A helical proline stands out in this site on the target, a cyanobacterial vitamin K epoxide reductase, with the heavy-chain loops of an antibody Fv gathered around it.

Target sequence: MKSTTIIWSLAAVVTALGTVAYAQQQAPIPSGLTSNSLVSQGRNSQISTNSGAAETALAEHLKQRGAKMYGAYWCPYCTRQKELFGRQAFSQITYIECDPRGENGRPDLCRQANVDGFPTWEINGQQYKGMQTLNQLADISGYKGSRNFRSQ

Starting design: VH: EVQLVQSGAEVKKPGASVKVSCKASGYTFTSYPIHWVRQAPGQGLEWIGYIIIMLDTITYRRKFQGRVTMTADTSTSTVYMELSSLRSEDTAVYYCARSVLRWYGFLGLDYWGQGTLVTVSS VL: DVQVTQSPSSLSASVGDRVTITCRSSQSVRNFFGKDFLSWYLHKPGKAPQLLIYEGSKRASGVPDRFSGSGSGTDFTLTISSLQPEDFATYYCQQVRGPTFTFGQGTKVEIK

The two are predicted to dock like this:
């Protein structure tokens, strides 16, 4: 088992593993992002960002590979993962809602997959815990297209 | 160690806006949710919303949507809450507070600012 | 919104008494992972609130072991096993399951 279990939200963990790199992503978030359009994240059927060509191509590749994202509508890491793709690209992703109170919730599928944290990606039969950068997903899935992603 | 230090008391007229600051120290500022909570005179605690800077994620209680704006300045480790179109019932002590977000959910509000009294009077 | 109701609204007690406060949520605070997202706080006038209990029953760091939380799902109890002079305060429960959070109305514990 590799570093996928690193608790990136709570601790600075070793960078030798992918989740350590994620936990070290303390990059400044532009304070000028808000035009007050980000006032409610809890409903999450409304992704506020748009997709570029690279995000769309990656999402199509992930769909072709049968990739799945398990998450919950109340989870801020899941919300950020969706926003990294943007509205158009994320519409291609197989998203499984684990909370029975979420839209089209399927806690049975999440339980069968033994999901123990959100988000969890399933790619090529293997699980990856926590939010992943688009470059990480490209590496994991063998994506060979453009990596001109708008944000990371 | 962990500290949240808020700006001083404010007196405002109805219809104005107020911007309260919350300066964090002693931890990795961008990784923890910062919540805003208020208490009006004679009332209980009321949750307003949170911001998570690292995730660019903001959630407001629906009651405050359209009147509240949360922002941050990472260079000073400061979160701001601005409440607009003030009414007399917005008179309250406003607190910022930190929580911890685990992979399985939110924990409680473990560190609190000292509070900022906002008085709205005609 | 999830409603959270405390009982009683106030009580009078003496130092050394055992005190119990109940908290009921209109919806379960248990999430997919089977954990109960309910917190308890102590609040004195002129002071910031202080976290006592999280996840229904876990004591926060530095909180004396006379404070305990119990219950699950929708019904929770805060117990103070032997009330001390510094424990006279208002106590709040809070559901923290998300995406929004809700405080109970509070329970004022007064000296008899």

Every structure and binding outcome here is computed rather than measured. The prefixes H: and L: mark the binder's heavy and light chains, target residues have no prefix, and numbering is sequential along each chain.

In the starting design, H:I52, H:L55, H:L101 and H:F106 rest against that proline, P76. The light chain meets Y73 and W74, R101, the P107 to R111 helix and the D116 to F118 loop.

## Variant 1: H:W103->V

This edit replaces a CDR-H3 tryptophan lying against D116 and G117. With H:W103->V applied, predicted binding is greatly enhanced, and the variant becomes the running best. The binder shifts, and the valine keeps G117 while forming a backbone-to-backbone hydrogen bond with F118. Removing the rigid indole probably lets the main chains approach.

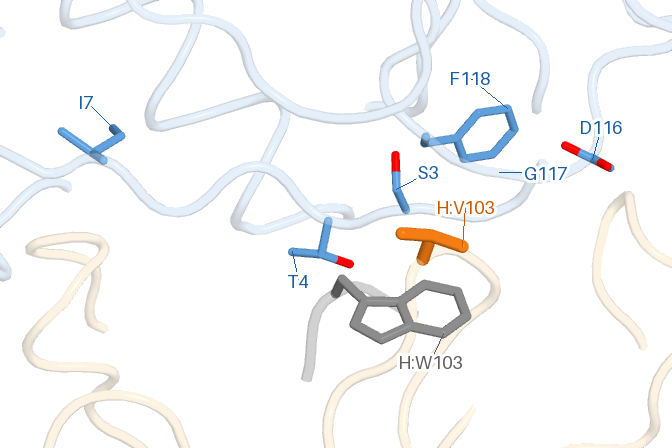
H:W103->V near D116, G117 and F118, with the old side chain gray, the new one orange and target residues blue. These views use one predicted model apiece and draw its polar contacts as dashes; the text counts only contacts that most of the models share.

## Variant 2: H:I58->P

Proline replaces a CDR-H2 isoleucine that only grazes N36, L38 and V39. Computed affinity following H:I58->P turns out much lower, and the edit is dropped. No reliable placement of the binder emerges. Proline restricts the backbone and lacks an amide hydrogen, so it may disrupt the local main chain.

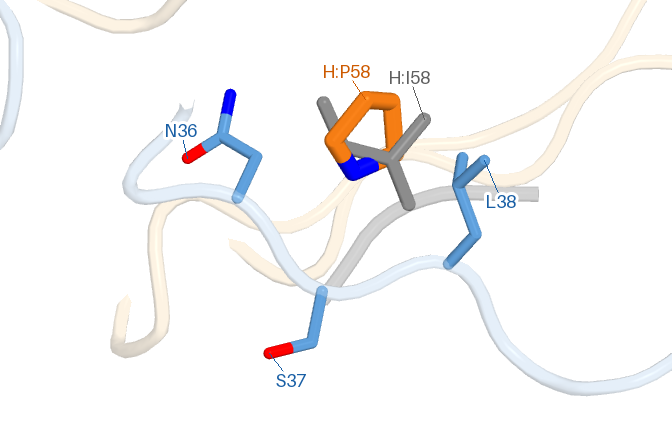
H:I58->P near N36, S37 and L38, overlaid on the earlier design's pose.

## Variant 3: L:S28->N

This CDR-L1 serine hydrogen-bonds to R101 through its backbone. Swap in L:S28->N and the Fv ends up a weaker predicted binder, so serine stays. The binder moves, leaving asparagine without a lasting target contact. The larger side chain may disturb the loop shape that presents the backbone to R101.

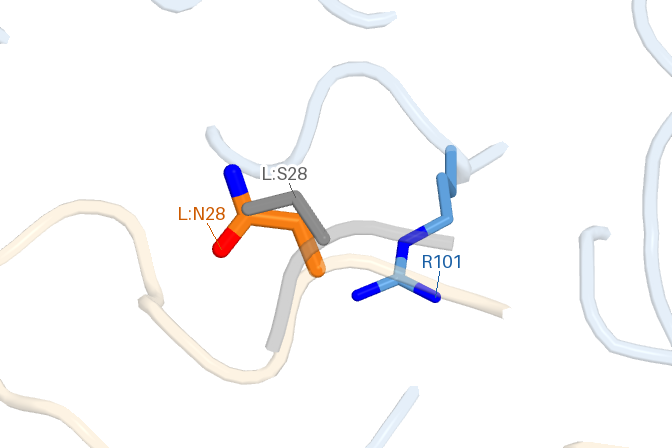
L:S28->N beside R101.

## Variant 4: L:F32->H

Histidine replaces a CDR-L1 phenylalanine nestled among C98, P107, C110, R111 and F118. Binding after L:F32->H is sharply reduced in the prediction, and the edit is discarded. The modelled complex is too uncertain to assign contacts. A smaller, polar ring probably suits this largely nonpolar patch poorly.

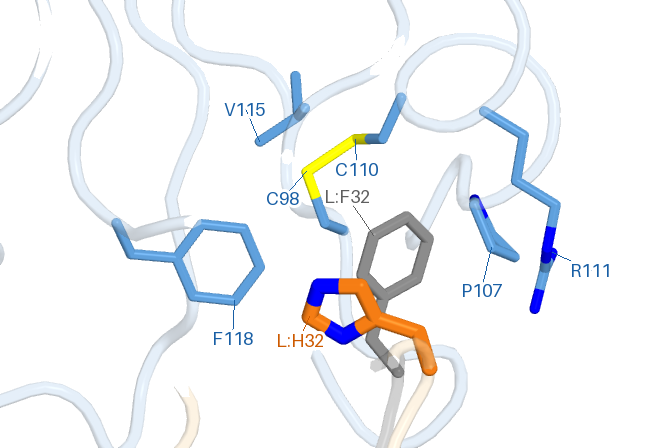
L:F32->H among C98, P107, C110, R111 and F118, overlaid on the earlier design's pose.

## Variant 5: H:T57->H

In the running best, this CDR-H2 threonine only brushes P76. The predicted affinity conferred by H:T57->H roughly equals that of the running best, which is retained. Histidine lies against P76 and T79 in an adjusted pose. The cost of partly burying a polar ring may offset the added contact.

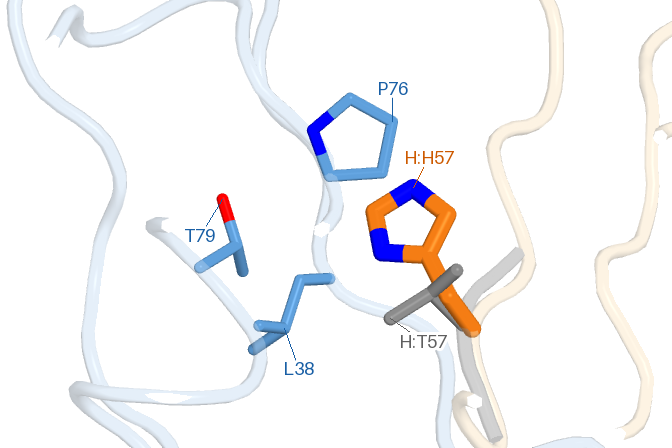
H:T57->H near L38, P76 and T79, with the old binder overlaid on the new pose.

## Variant 6: L:F33->G

This edit removes a CDR-L1 ring that covers D116, G117 and F118. With L:F33->G applied, binding is expected to be greatly reduced, and phenylalanine is kept. The variant finds no dependable binding mode, plausibly because glycine both removes the packing surface and loosens the loop.

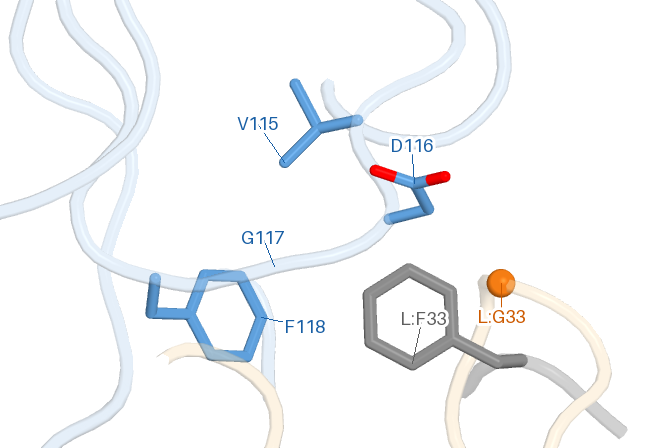
L:F33->G beside V115, D116, G117 and F118.

## Variant 7: H:T57->I

Isoleucine replaces the threonine at the edge of P76. Modelled affinity following H:T57->I turns out higher, and the edit joins H:V103 in the running best. The binder resettles with isoleucine against T79 and R80. Branched like threonine but longer and nonpolar, it probably suits the methyl group of T79 and the aliphatic stem of R80.

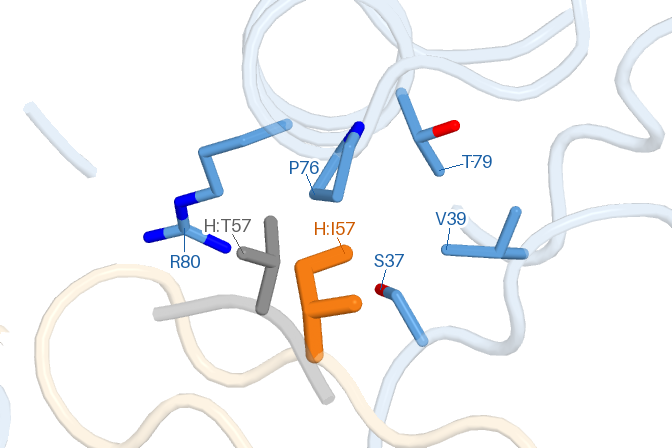
H:T57->I near P76, T79 and R80.

## Variant 8: H:Y50->L

This CDR-H2 tyrosine makes only glancing contact with P76. Swap in H:Y50->L and the Fv ends up a far weaker predicted binder, so tyrosine remains. Leucine has no persistent target contact. In the altered pose, the L:R30 backbone bonds to R101 and L:N31 meets W74, but H:I57 leaves R80, L:Q27 loses its hydrogen bond to R101, and L:R97 loses its salt bridge with D99. These scattered changes suggest that the tyrosine helps orient the binding loops.

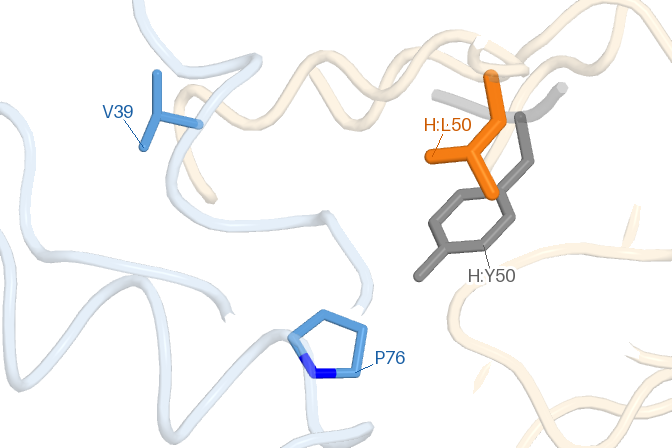
H:Y50->L near V39 and P76.

## Variant 9: L:Q27->E

Glutamate replaces a CDR-L1 glutamine that lies against R101 and hydrogen-bonds to it. Binding after L:Q27->E is reduced in the model, and the edit is set aside. Despite its complementary charge, glutamate scarcely reaches R101, and the L:R97 salt bridge with D99 disappears as the binder moves. Glutamate may be costlier to withdraw from water than the neutral amide.

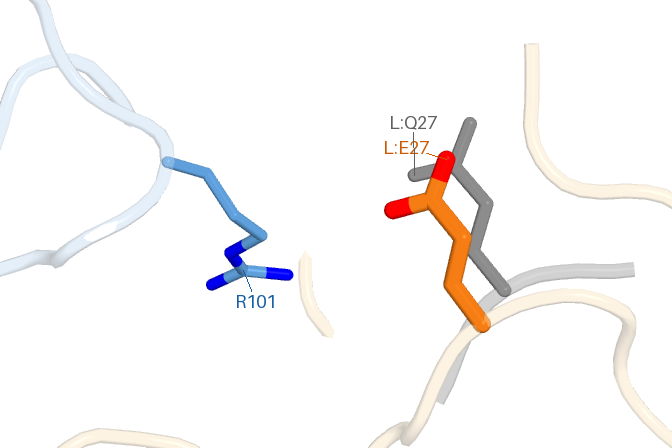
L:Q27->E beside R101.

## Variant 10: L:S28->Q

Glutamine replaces the serine whose backbone bonds to R101. The computed affinity conferred by L:S28->Q trails that of the running best, which stands. Glutamine only skims R101, although the displaced binder gains packing and a hydrogen bond between H:D56 and S35. As with asparagine, a larger amide seems to position this backbone less well than serine.

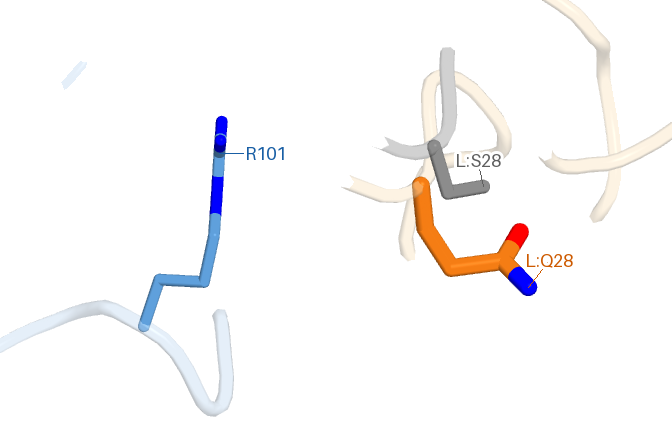
L:S28->Q beside R101.

## Variant 11: L:F33->L

Leucine replaces the ring spanning D116, G117 and F118. With L:F33->L applied, predicted binding is strongly reduced, and the edit is rejected. Leucine holds only D116. The binder shifts and the L:G98 backbone bonds to R101, but L:Q27 and L:S28 lose their bonds to that arginine, and L:F32 leaves P107. Together with the glycine variant, this suggests a need for a broad, flat side chain.

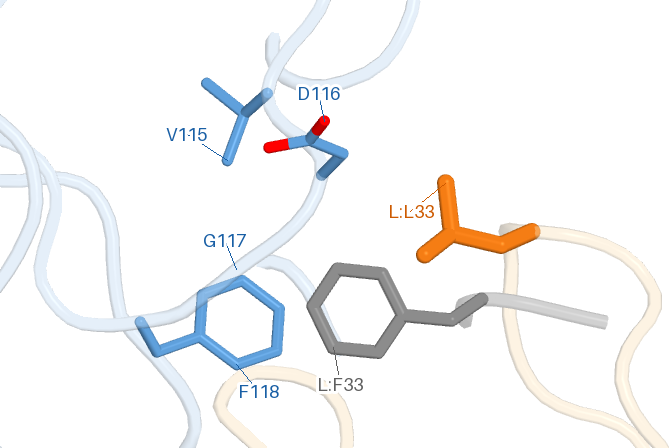
L:F33->L beside V115, D116, G117 and F118.

## Variant 12: H:L101->T

Threonine replaces a CDR-H3 leucine seated on P76 and Y77. Predicted affinity following H:L101->T turns out much lower, so leucine is retained. The variant cannot be placed with confidence. A shorter, partly polar side chain probably covers these rings poorly.

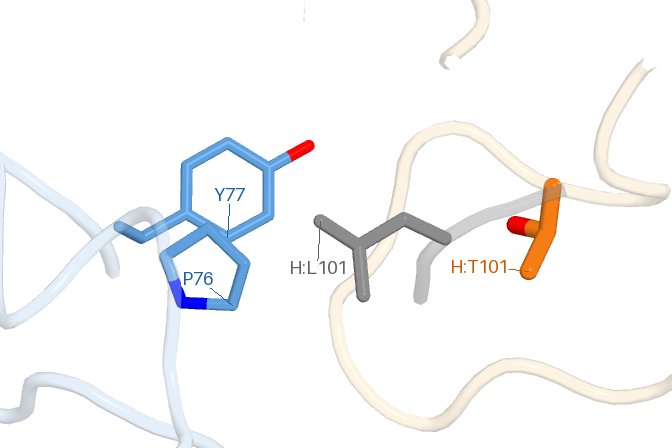
H:L101->T beside P76 and Y77, overlaid on the earlier design's pose.

## Variant 13: H:I57->A

Alanine truncates the isoleucine resting on T79 and R80. Swap in H:I57->A and the Fv ends up a much weaker binder in the model, so isoleucine stays. Alanine merely grazes L38, and as the pose changes L:N31 meets W74 while L:Q27 loses its bond to R101. The result supports a role for nonpolar bulk here.

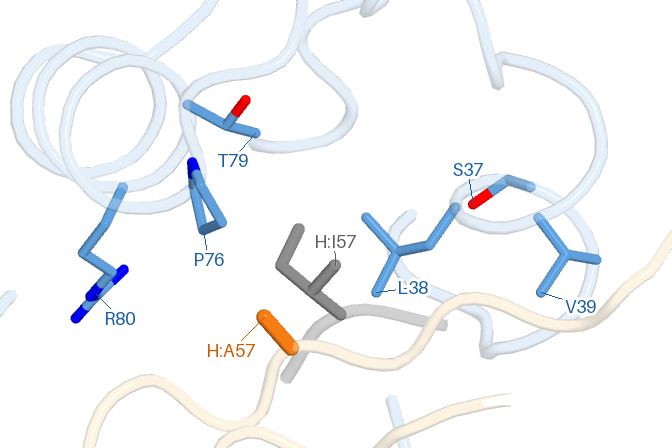
H:I57->A near L38, P76, T79 and R80.

## Variant 14: H:V103->R

Arginine replaces the valine that touches G117 and pairs with the F118 backbone. Binding after H:V103->R is improved in the prediction, and this variant becomes the running best. Arginine keeps the backbone pairing, forms a salt bridge with D116, hydrogen-bonds to the backbones of G117 and P119, and lies along G117, F118, K129 and G130. The adjusted pose also brings H:L55 onto M131. Unlike tryptophan, a long, flexible side chain apparently permits close main-chain approach while delivering its charge to an acidic partner.

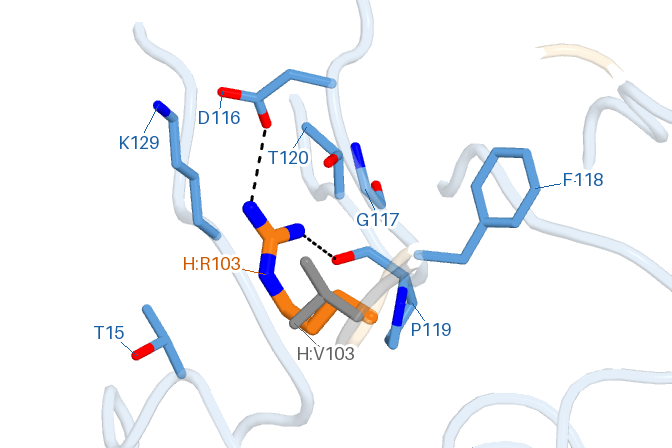
H:V103->R among D116, G117, F118, P119 and K129.

## Variant 15: H:I57->E

Glutamate replaces the isoleucine, which now rests on T79. The expected affinity conferred by H:I57->E trails that of the running best, and the edit is dropped. In a shifted pose, glutamate keeps T79 and hydrogen-bonds to the R80 backbone, but sits close to E83. Repulsion between the carboxylates probably outweighs the new bond.

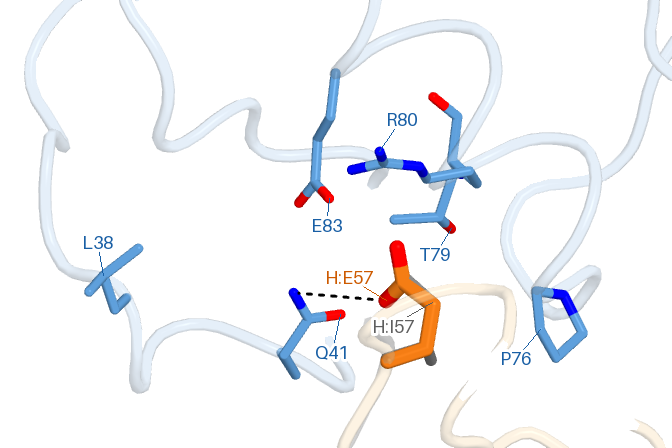
H:I57->E near T79, R80 and E83.

## Variant 16: H:I51->H

Histidine replaces a CDR-H2 isoleucine with no consistent target contact. With H:I51->H applied, modelled binding is reduced, and the running best is unchanged. Histidine also makes no lasting contact, but the binder moves and H:R103 loses its packing against F118. Direct contacts do not explain the result, which may reflect altered support for the loop.

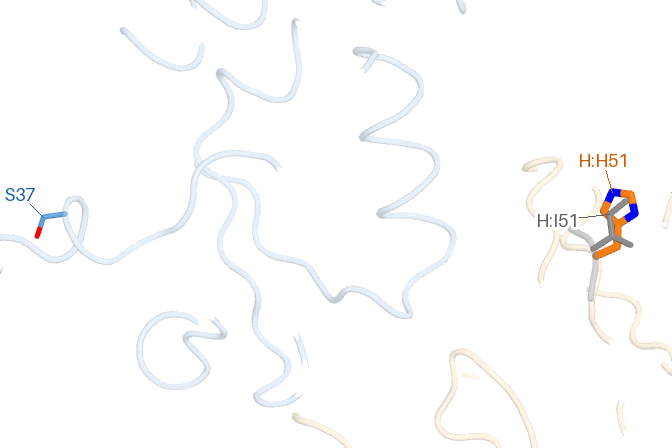
H:I51->H with S37 shown.

## Variant 17: L:P99->N

Asparagine replaces a CDR-L3 proline lying against Y73 and W74. Computed affinity following L:P99->N turns out lower, and proline is kept. Asparagine retains only W74. As the binder shifts, the H:L101 backbone gains a hydrogen bond to Y77, but H:Y50 leaves P76, and L:Q27 and L:S28 lose their bonds to R101. Proline probably both stiffens the loop and offers the aromatic rings a nonpolar face.

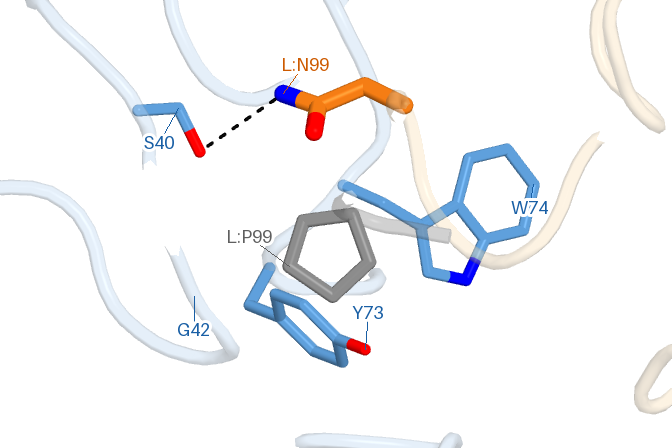
L:P99->N beside Y73 and W74.

## The resulting design

The overall best is variant 14, which carries the net edits H:T57->I and H:W103->R and is predicted to bind far better than the starting design.

Final design: VH: EVQLVQSGAEVKKPGASVKVSCKASGYTFTSYPIHWVRQAPGQGLEWIGYIIIMLDIITYRRKFQGRVTMTADTSTSTVYMELSSLRSEDTAVYYCARSVLRRYGFLGLDYWGQGTLVTVSS VL: DVQVTQSPSSLSASVGDRVTITCRSSQSVRNFFGKDFLSWYLHKPGKAPQLLIYEGSKRASGVPDRFSGSGSGTDFTLTISSLQPEDFATYYCQQVRGPTFTFGQGTKVEIK

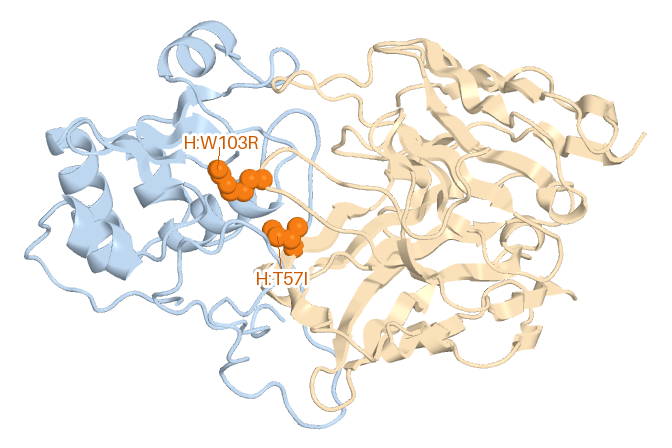
The final complex, with the target pale blue, the binder pale orange and side chains that differ from the start as orange spheres.

The predictions favor nonpolar coverage of the P76 helix, with leucine at H:101, isoleucine at H:57 and a supporting tyrosine at H:50. On the light chain they favor phenylalanines at L:32 and L:33 around F118, proline at L:99 against Y73 and W74, and a neutral glutamine at L:27 with a small serine at L:28 beside R101. At H:103 they prefer arginine, which combines backbone pairing to F118 with a salt bridge to D116.

They disfavor shrinking the nonpolar anchors or making them polar, and placing tryptophan at H:103, proline at H:58, histidine at H:51, or glutamate at H:57 or L:27. They also argue for caution at positions with little target contact, where an edit can still cost interactions elsewhere in the interface.